# Tuning a minibinder against a bacterial MazF-like toxin

The target, a MazF-like programmed cell death toxin: MNNLGEGWAFIDTNVWFYAFTGNDPEKHQRAVEVIKRYGKSIQVSTQVINELCLNLKKKADFLEKGIREIIRQFFRKYKVIKPDEETMLLASELRERYRLSFWDSLIVAAALEGEAKILVTEDMHPGLVVEKLKIINPFLP

The starting 65-residue minibinder: MKKKTKSQKEFDLYYEGYKAFFLDDEDGEDKNLSSDELLEKLKDFLPPKIFKENPEYIKERIKER

Predicted starting complex, target first:
Amino acid sequence: MNNLGEGWAFIDTNVWFYAFTGNDPEKHQRAVEVIKRYGKSIQVSTQVINELCLNLKKKADFLEKGIREIIRQFFRKYKVIKPDEETMLLASELRERYRLSFWDSLIVAAALEGEAKILVTEDMHPGLVVEKLKIINPFLP
Amino acid sequence: MKKKTKSQKEFDLYYEGYKAFFLDDEDGEDKNLSSDELLEKLKDFLPPKIFKENPEYIKERIKER
């Protein structure tokens, strides 16, 4: 059981990339621990999946057969948020209110729409709280 | 004492990520795969470069799972 009780953990692209590759062994270990800890309580968005797939192809030489398996498994195992107009409008409001960068705001908006309690990412200010969403950097002490 | 080569360490990292994502005790669905079956799934998933070296090391790591 993770520490969220009945809540969701939204896990951002960079954490997945470290978990799937040997690019940074120290961050890899941390990222794998995150995935194991949250298990079935994990959320992502289609933006996260797309960004991960692009990075795995361009930076880690994954082939499309592997990419297709990754896509199938995300949709099978986890809650996948599908951004739409409502997401984009919320992200715009968040950029104005919280001074988030453009792409960060879309990730945060998706996490809020999925009712995640935490957003796990290397980016953004650790400890920042947007509405009820707490931002956590798993690679910091 | 055997020291792991750079390519062996790299395989281990990719394999650990695969296990965390595809294999776990909560999933249960692939627990009965033979070592040969798992090797074939890994070859479908991981980039080909991971399998260029260390075929015996890879087989041994899969058996140890």

The target site is mostly helical, mixing aromatic residues (W16, F20, F62, F74, Y78) with charged ones (K36, K65, E69, K77). Every structure and change in binding here is predicted, not measured. Each mutant is compared with the parent sequence, the best design so far.

## The end of the binder's first helix and its loop

Would you estimate that A20M/D24E strengthens, weakens or preserves binding? It strengthens it, by this estimate. Binder A20 touched only target K36, whereas methionine also reaches V32 and I35 and makes a backbone hydrogen bond with K77. The longer acid, E24, forms a salt bridge with target K36. Either change could be responsible, and both enter the parent sequence.

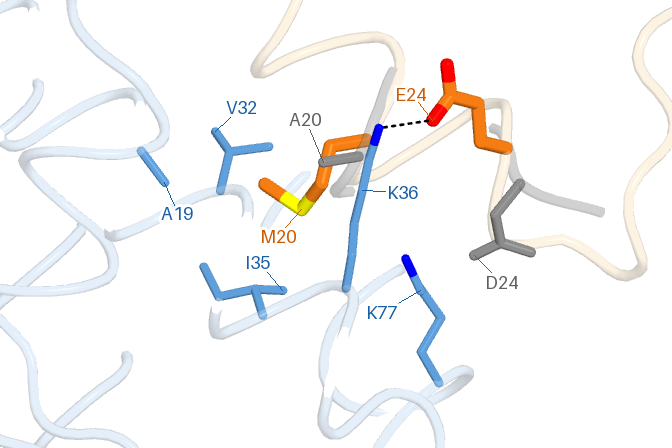
A20M/D24E beside target V32, I35, K36 and K77, with old side chains gray, new ones orange and target residues blue. Each close-up shows one of several predicted models, with close polar atoms joined by dashes; the text counts only contacts that most of the models share.

True or false: L23M/E29I would cost some binding. False; predicted binding is retained. Binder position 23 has no lasting contact either way, and I29 only grazes target Q73 and R76. The parent sequence stays.

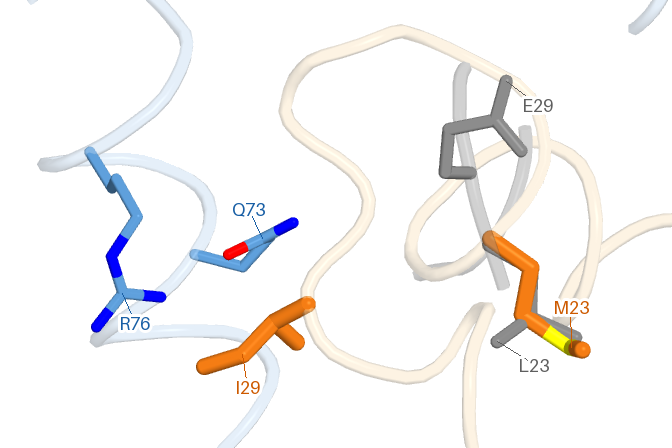
L23M/E29I near target Q73 and R76, with the old binder laid onto the new pose.

What happens to affinity with L23M/D25G? Predicted affinity holds steady, and neither change is kept. Glycine gives up binder D25's contact with target K77, but binder D27 settles against K77 and gains a backbone hydrogen bond with Q73, perhaps compensating.

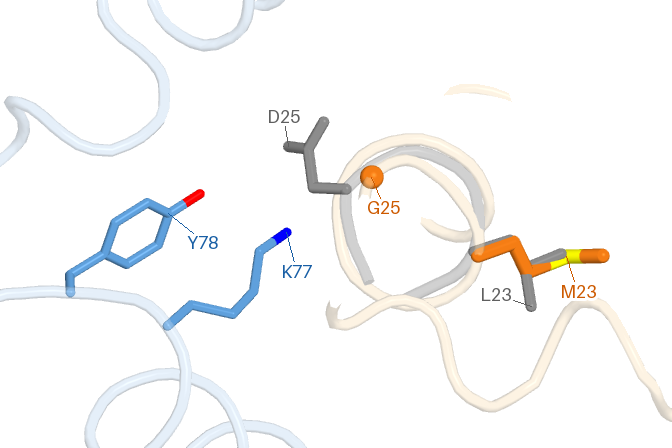
L23M/D25G near target K77 and Y78.

## The binder's first and second helices

Is F21H/D44N worth synthesizing for tighter binding? No, it is predicted to bind far worse. Binder F21 nestles among target W16, F20, I70, Q73, F74 and Y78. Smaller, more polar histidine hydrogen-bonds to Y78 but loses W16 and I70, while N44 drops the salt bridge to target K65. Either loss could matter.

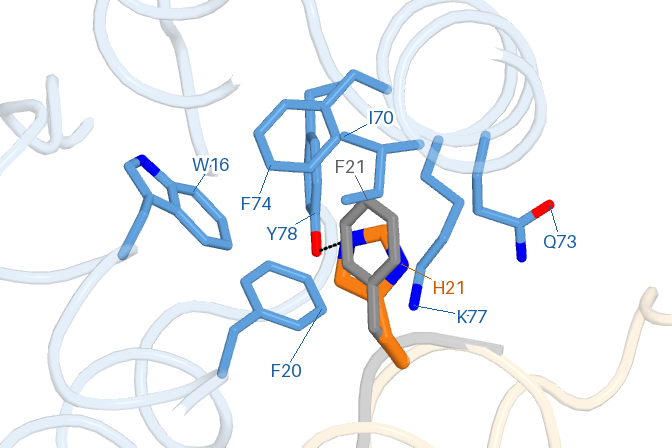
F21H among target W16, F20, I70, F74 and Y78.

Does G17S/E26Y/D44Y strengthen, weaken or preserve binding? It preserves it, by this estimate, so the parent sequence stands. Binder S17 rests on target F20, and Y26 finds no partner. Y44 trades the K65 salt bridge for broader contact with target L63, K65 and G66, suggesting that the bridge is dispensable.

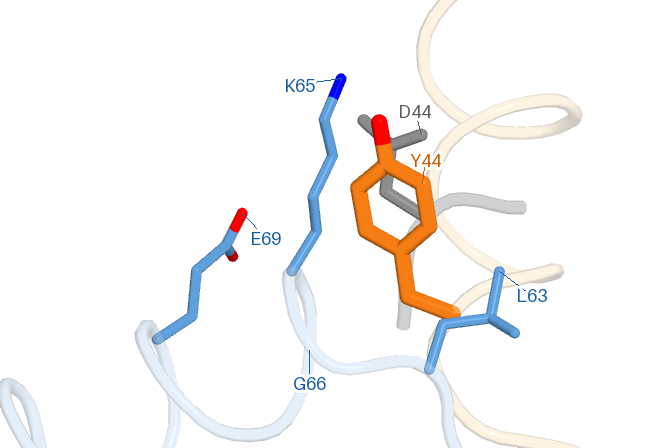
D44Y beside target L63, K65 and G66.

True or false: E16F/F22L/E26D would cost some binding. True; the predicted loss is large. In the parent sequence, binder E16 hydrogen-bonds to target H28, F22 lies against E69, I70 and Q73, and E26 is free. The mutant cannot be placed reliably on the target, so its contacts offer no explanation.

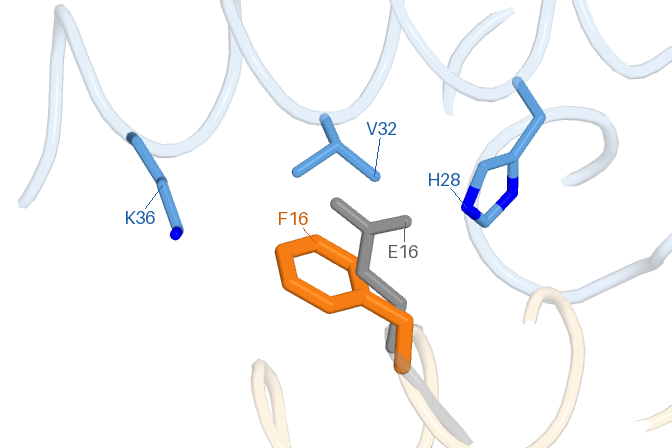
E16F with target H28, V32 and K36.

What happens to affinity with Y14F/F21Y/K43R? Predicted affinity falls. Without its hydroxyl, binder residue 14 keeps target F62 but loses T21 and G22. The hydroxyl added at binder 21 bonds to target F74's backbone, but contact with I70 disappears. R43, like the lysine, merely brushes target L63.

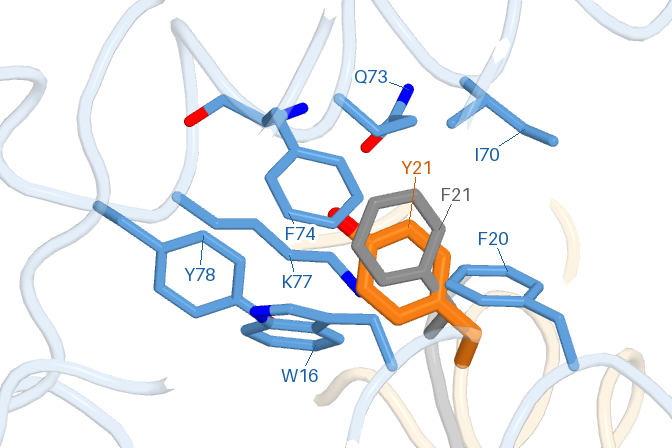
F21Y among target W16, F20, I70, F74 and Y78.

Is F21L/D25I/E26N worth making? No, it is expected to bind much more weakly. Binder I25 contacts target K77 and N26 hydrogen-bonds to Q73, but L21 misses W16 and Y78. Leucine is hydrophobic, yet probably fills this pocket less well than a flat ring.

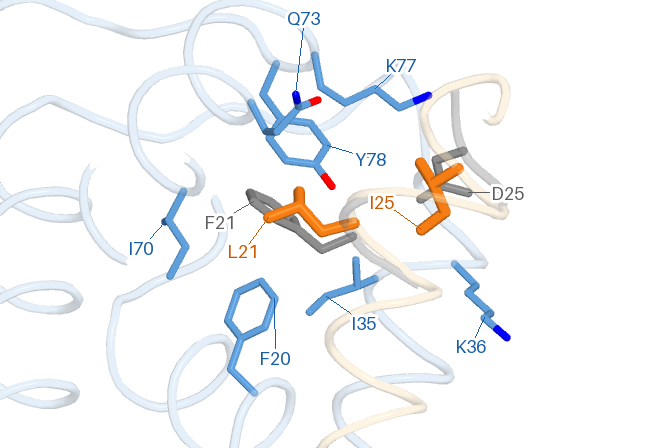
F21L/D25I with target F20, I70, Q73, K77 and Y78.

What is your estimate for Y14F/G17V/F45Y: stronger, weaker or unchanged? Far weaker, by this estimate. Binder F14 again loses target T21 and G22, and V17 adds bulk against A19 and F20. Y45 leaves the rings of target F20 and F62 and gains contact with E69. Lost aromatic packing is a plausible cause, though it is not tested alone.

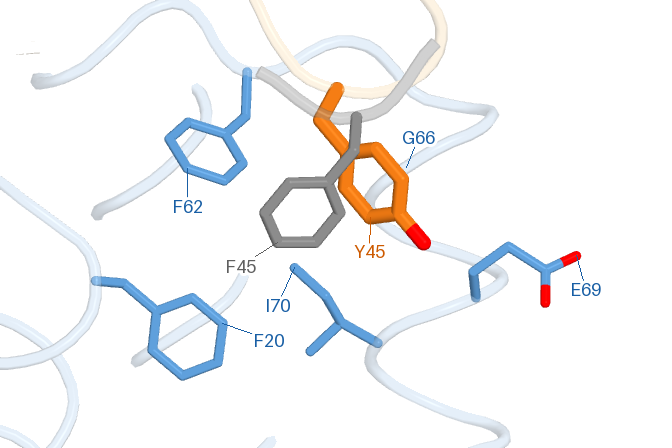
F45Y near target F20, F62, E69 and I70.

True or false: F21Q/L46F would cost some binding. True, the model loses binding. Binder F46 touches target F62 just as leucine did. Q21 hydrogen-bonds to target Q73 and Y78 but abandons W16, I70 and F74, so polar bonds seem a poor substitute for hydrophobic packing here.

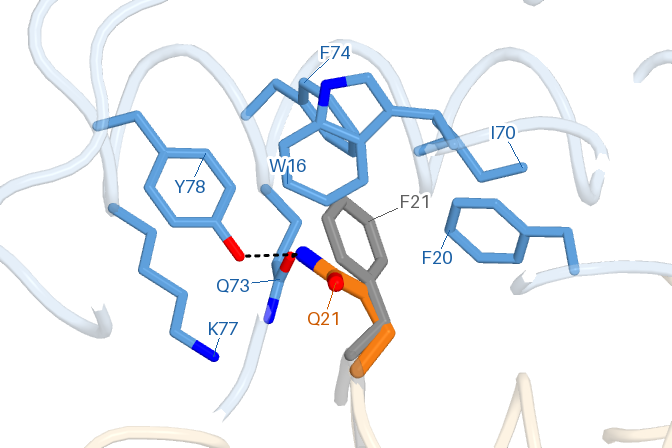
F21Q among target W16, F20, Q73, F74 and Y78.

## The binder's loop and neighboring helices

What happens to affinity with D25G/E26P/P55L? Predicted affinity rises, and all three changes join the parent sequence. Binder G25 releases target K77, the previously free position 26 now touches K40, and position 55 stays clear of the target. Binder D44's salt bridge also goes, so the contacts hardly explain the gain. Glycine and proline may favor a useful loop shape.

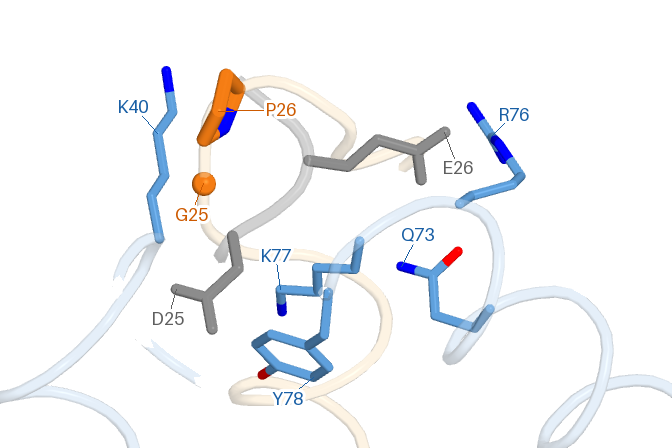
D25G/E26P near target K40 and K77.

Is M20Y/D27R/D44L worth synthesizing? No, predicted binding is far worse. Binder Y20 loses target V32, and R27 puts a positive charge beside target R76, where repulsion is likely. L44 still touches target K65 but lacks the backbone bond to G66. Binder E24's salt bridge to K36 breaks too.

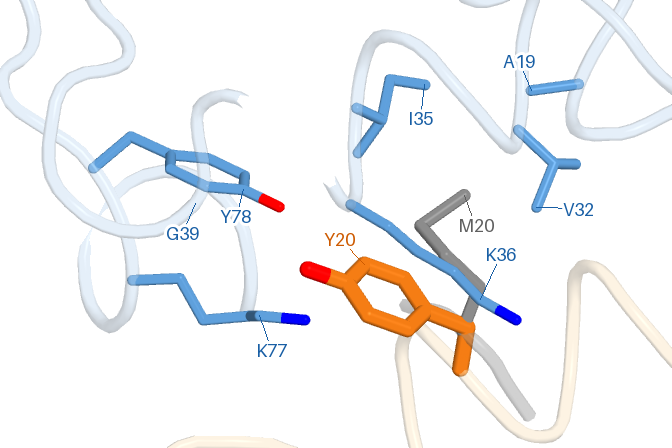
M20Y beside target V32, I35 and K36.

Would F21A/D27A/P48I strengthen, weaken or preserve binding? It weakens it greatly, by this estimate. Binder A21 reaches only target F20, A27 loses a glancing contact, and I48 leaves target L63. The nearly emptied pocket is the likeliest cause.

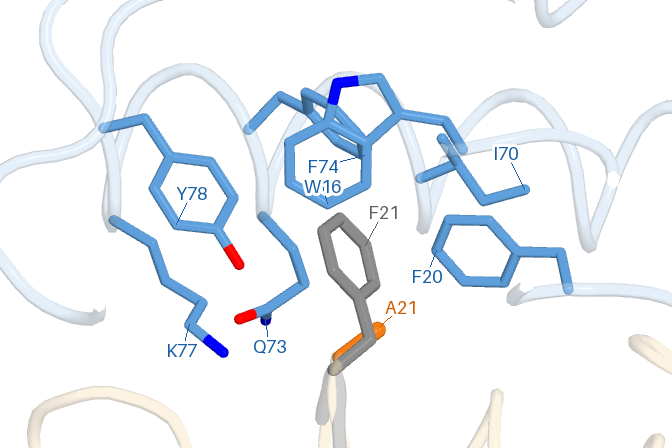
F21A among target W16, F20, I70, F74 and Y78.

True or false: M20R/F22M would cost some binding. True, and the computed cost is heavy. Binder R20 gives up methionine's hydrophobic contacts and brings like charge near target K36, whose salt bridge with binder E24 disappears. M22 keeps target E69 and Q73 but loses I70.

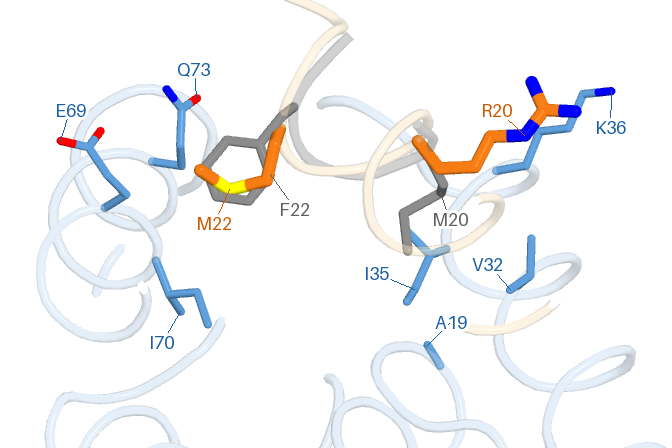
M20R/F22M near target V32, I35, K36, E69, I70 and Q73.

## Along the binder's first helix

What happens to affinity with E10I/K19E/L23M? Predicted affinity rises, and the mutant becomes the parent sequence. None of these positions holds a contact before or after, so the effect is presumably indirect. Elsewhere, binder D27 engages target Q73 and K77, and binder K41 forms a salt bridge with target E69. Earlier mutants containing L23M showed no gain, so it cannot simply take the credit.

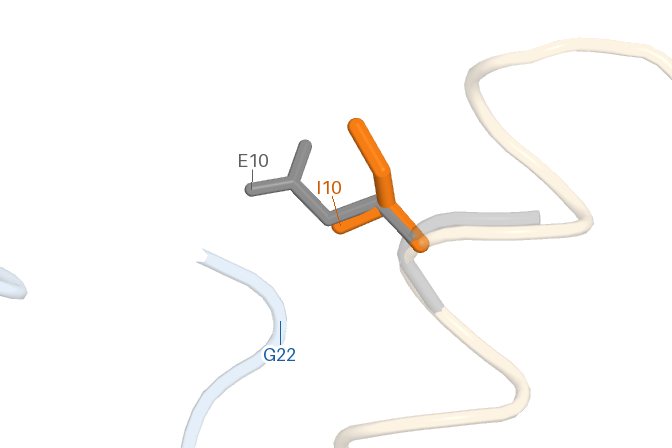
E10I near target G22.

Is L13T/F21Y worth making for tighter binding? No, it is predicted to bind far worse. The shorter binder T13 keeps target G22 and H28 but loses P25. Y21 hydrogen-bonds to the backbone of target I70 and F74, yet loses W16 and Y78. As before, the hydroxyl seems to disturb the ring's fit.

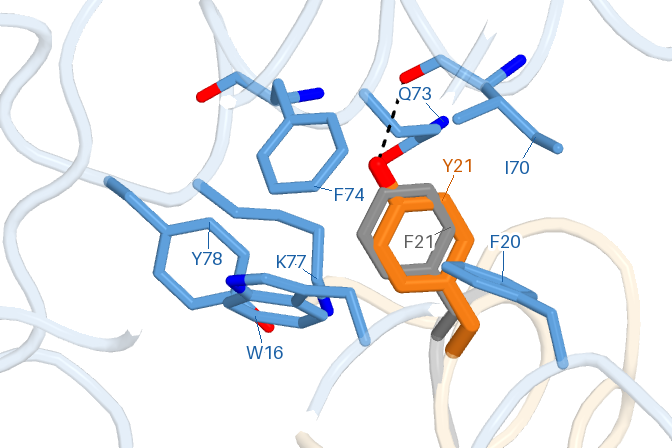
F21Y with target W16, I70, F74 and Y78.

## The whole interface

The best design carries E10I/K19E/A20M/L23M/D24E/D25G/E26P/P55L. It is predicted to bind far better than the start, with a confidently modelled interface.

Its sequence: MKKKTKSQKIFDLYYEGYEMFFMEGPDGEDKNLSSDELLEKLKDFLPPKIFKENLEYIKERIKER

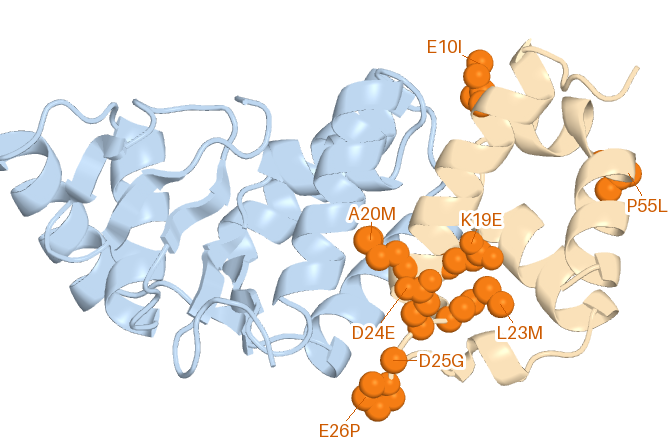
The final complex, with the target pale blue, the binder pale orange and side chains that differ from the start as orange spheres.

The predictions favor phenylalanine at binder position 21, filling the pocket around target W16, F20, I70, F74 and Y78. Every mutant replacing it does worse, although each also carries other changes. Nearby, they favor a flexible hydrophobe at binder 20 against target V32 and I35, with glutamate at 24 pairing with K36.

The favored design also keeps binder L13 on target P25 and H28, Y14 on T21, G22 and F62, and E16 bonded to H28. Binder F22 and F45 cover target I70, with F45 also meeting F20 and F62. The binder's loop at 25 and 26 appears adaptable, and position 44 seems not to need its charge.

The models argue against shrinking binder F21 or making it more polar, pulling F45 from its aromatic partners, and placing positive charge beside target K36 or R76.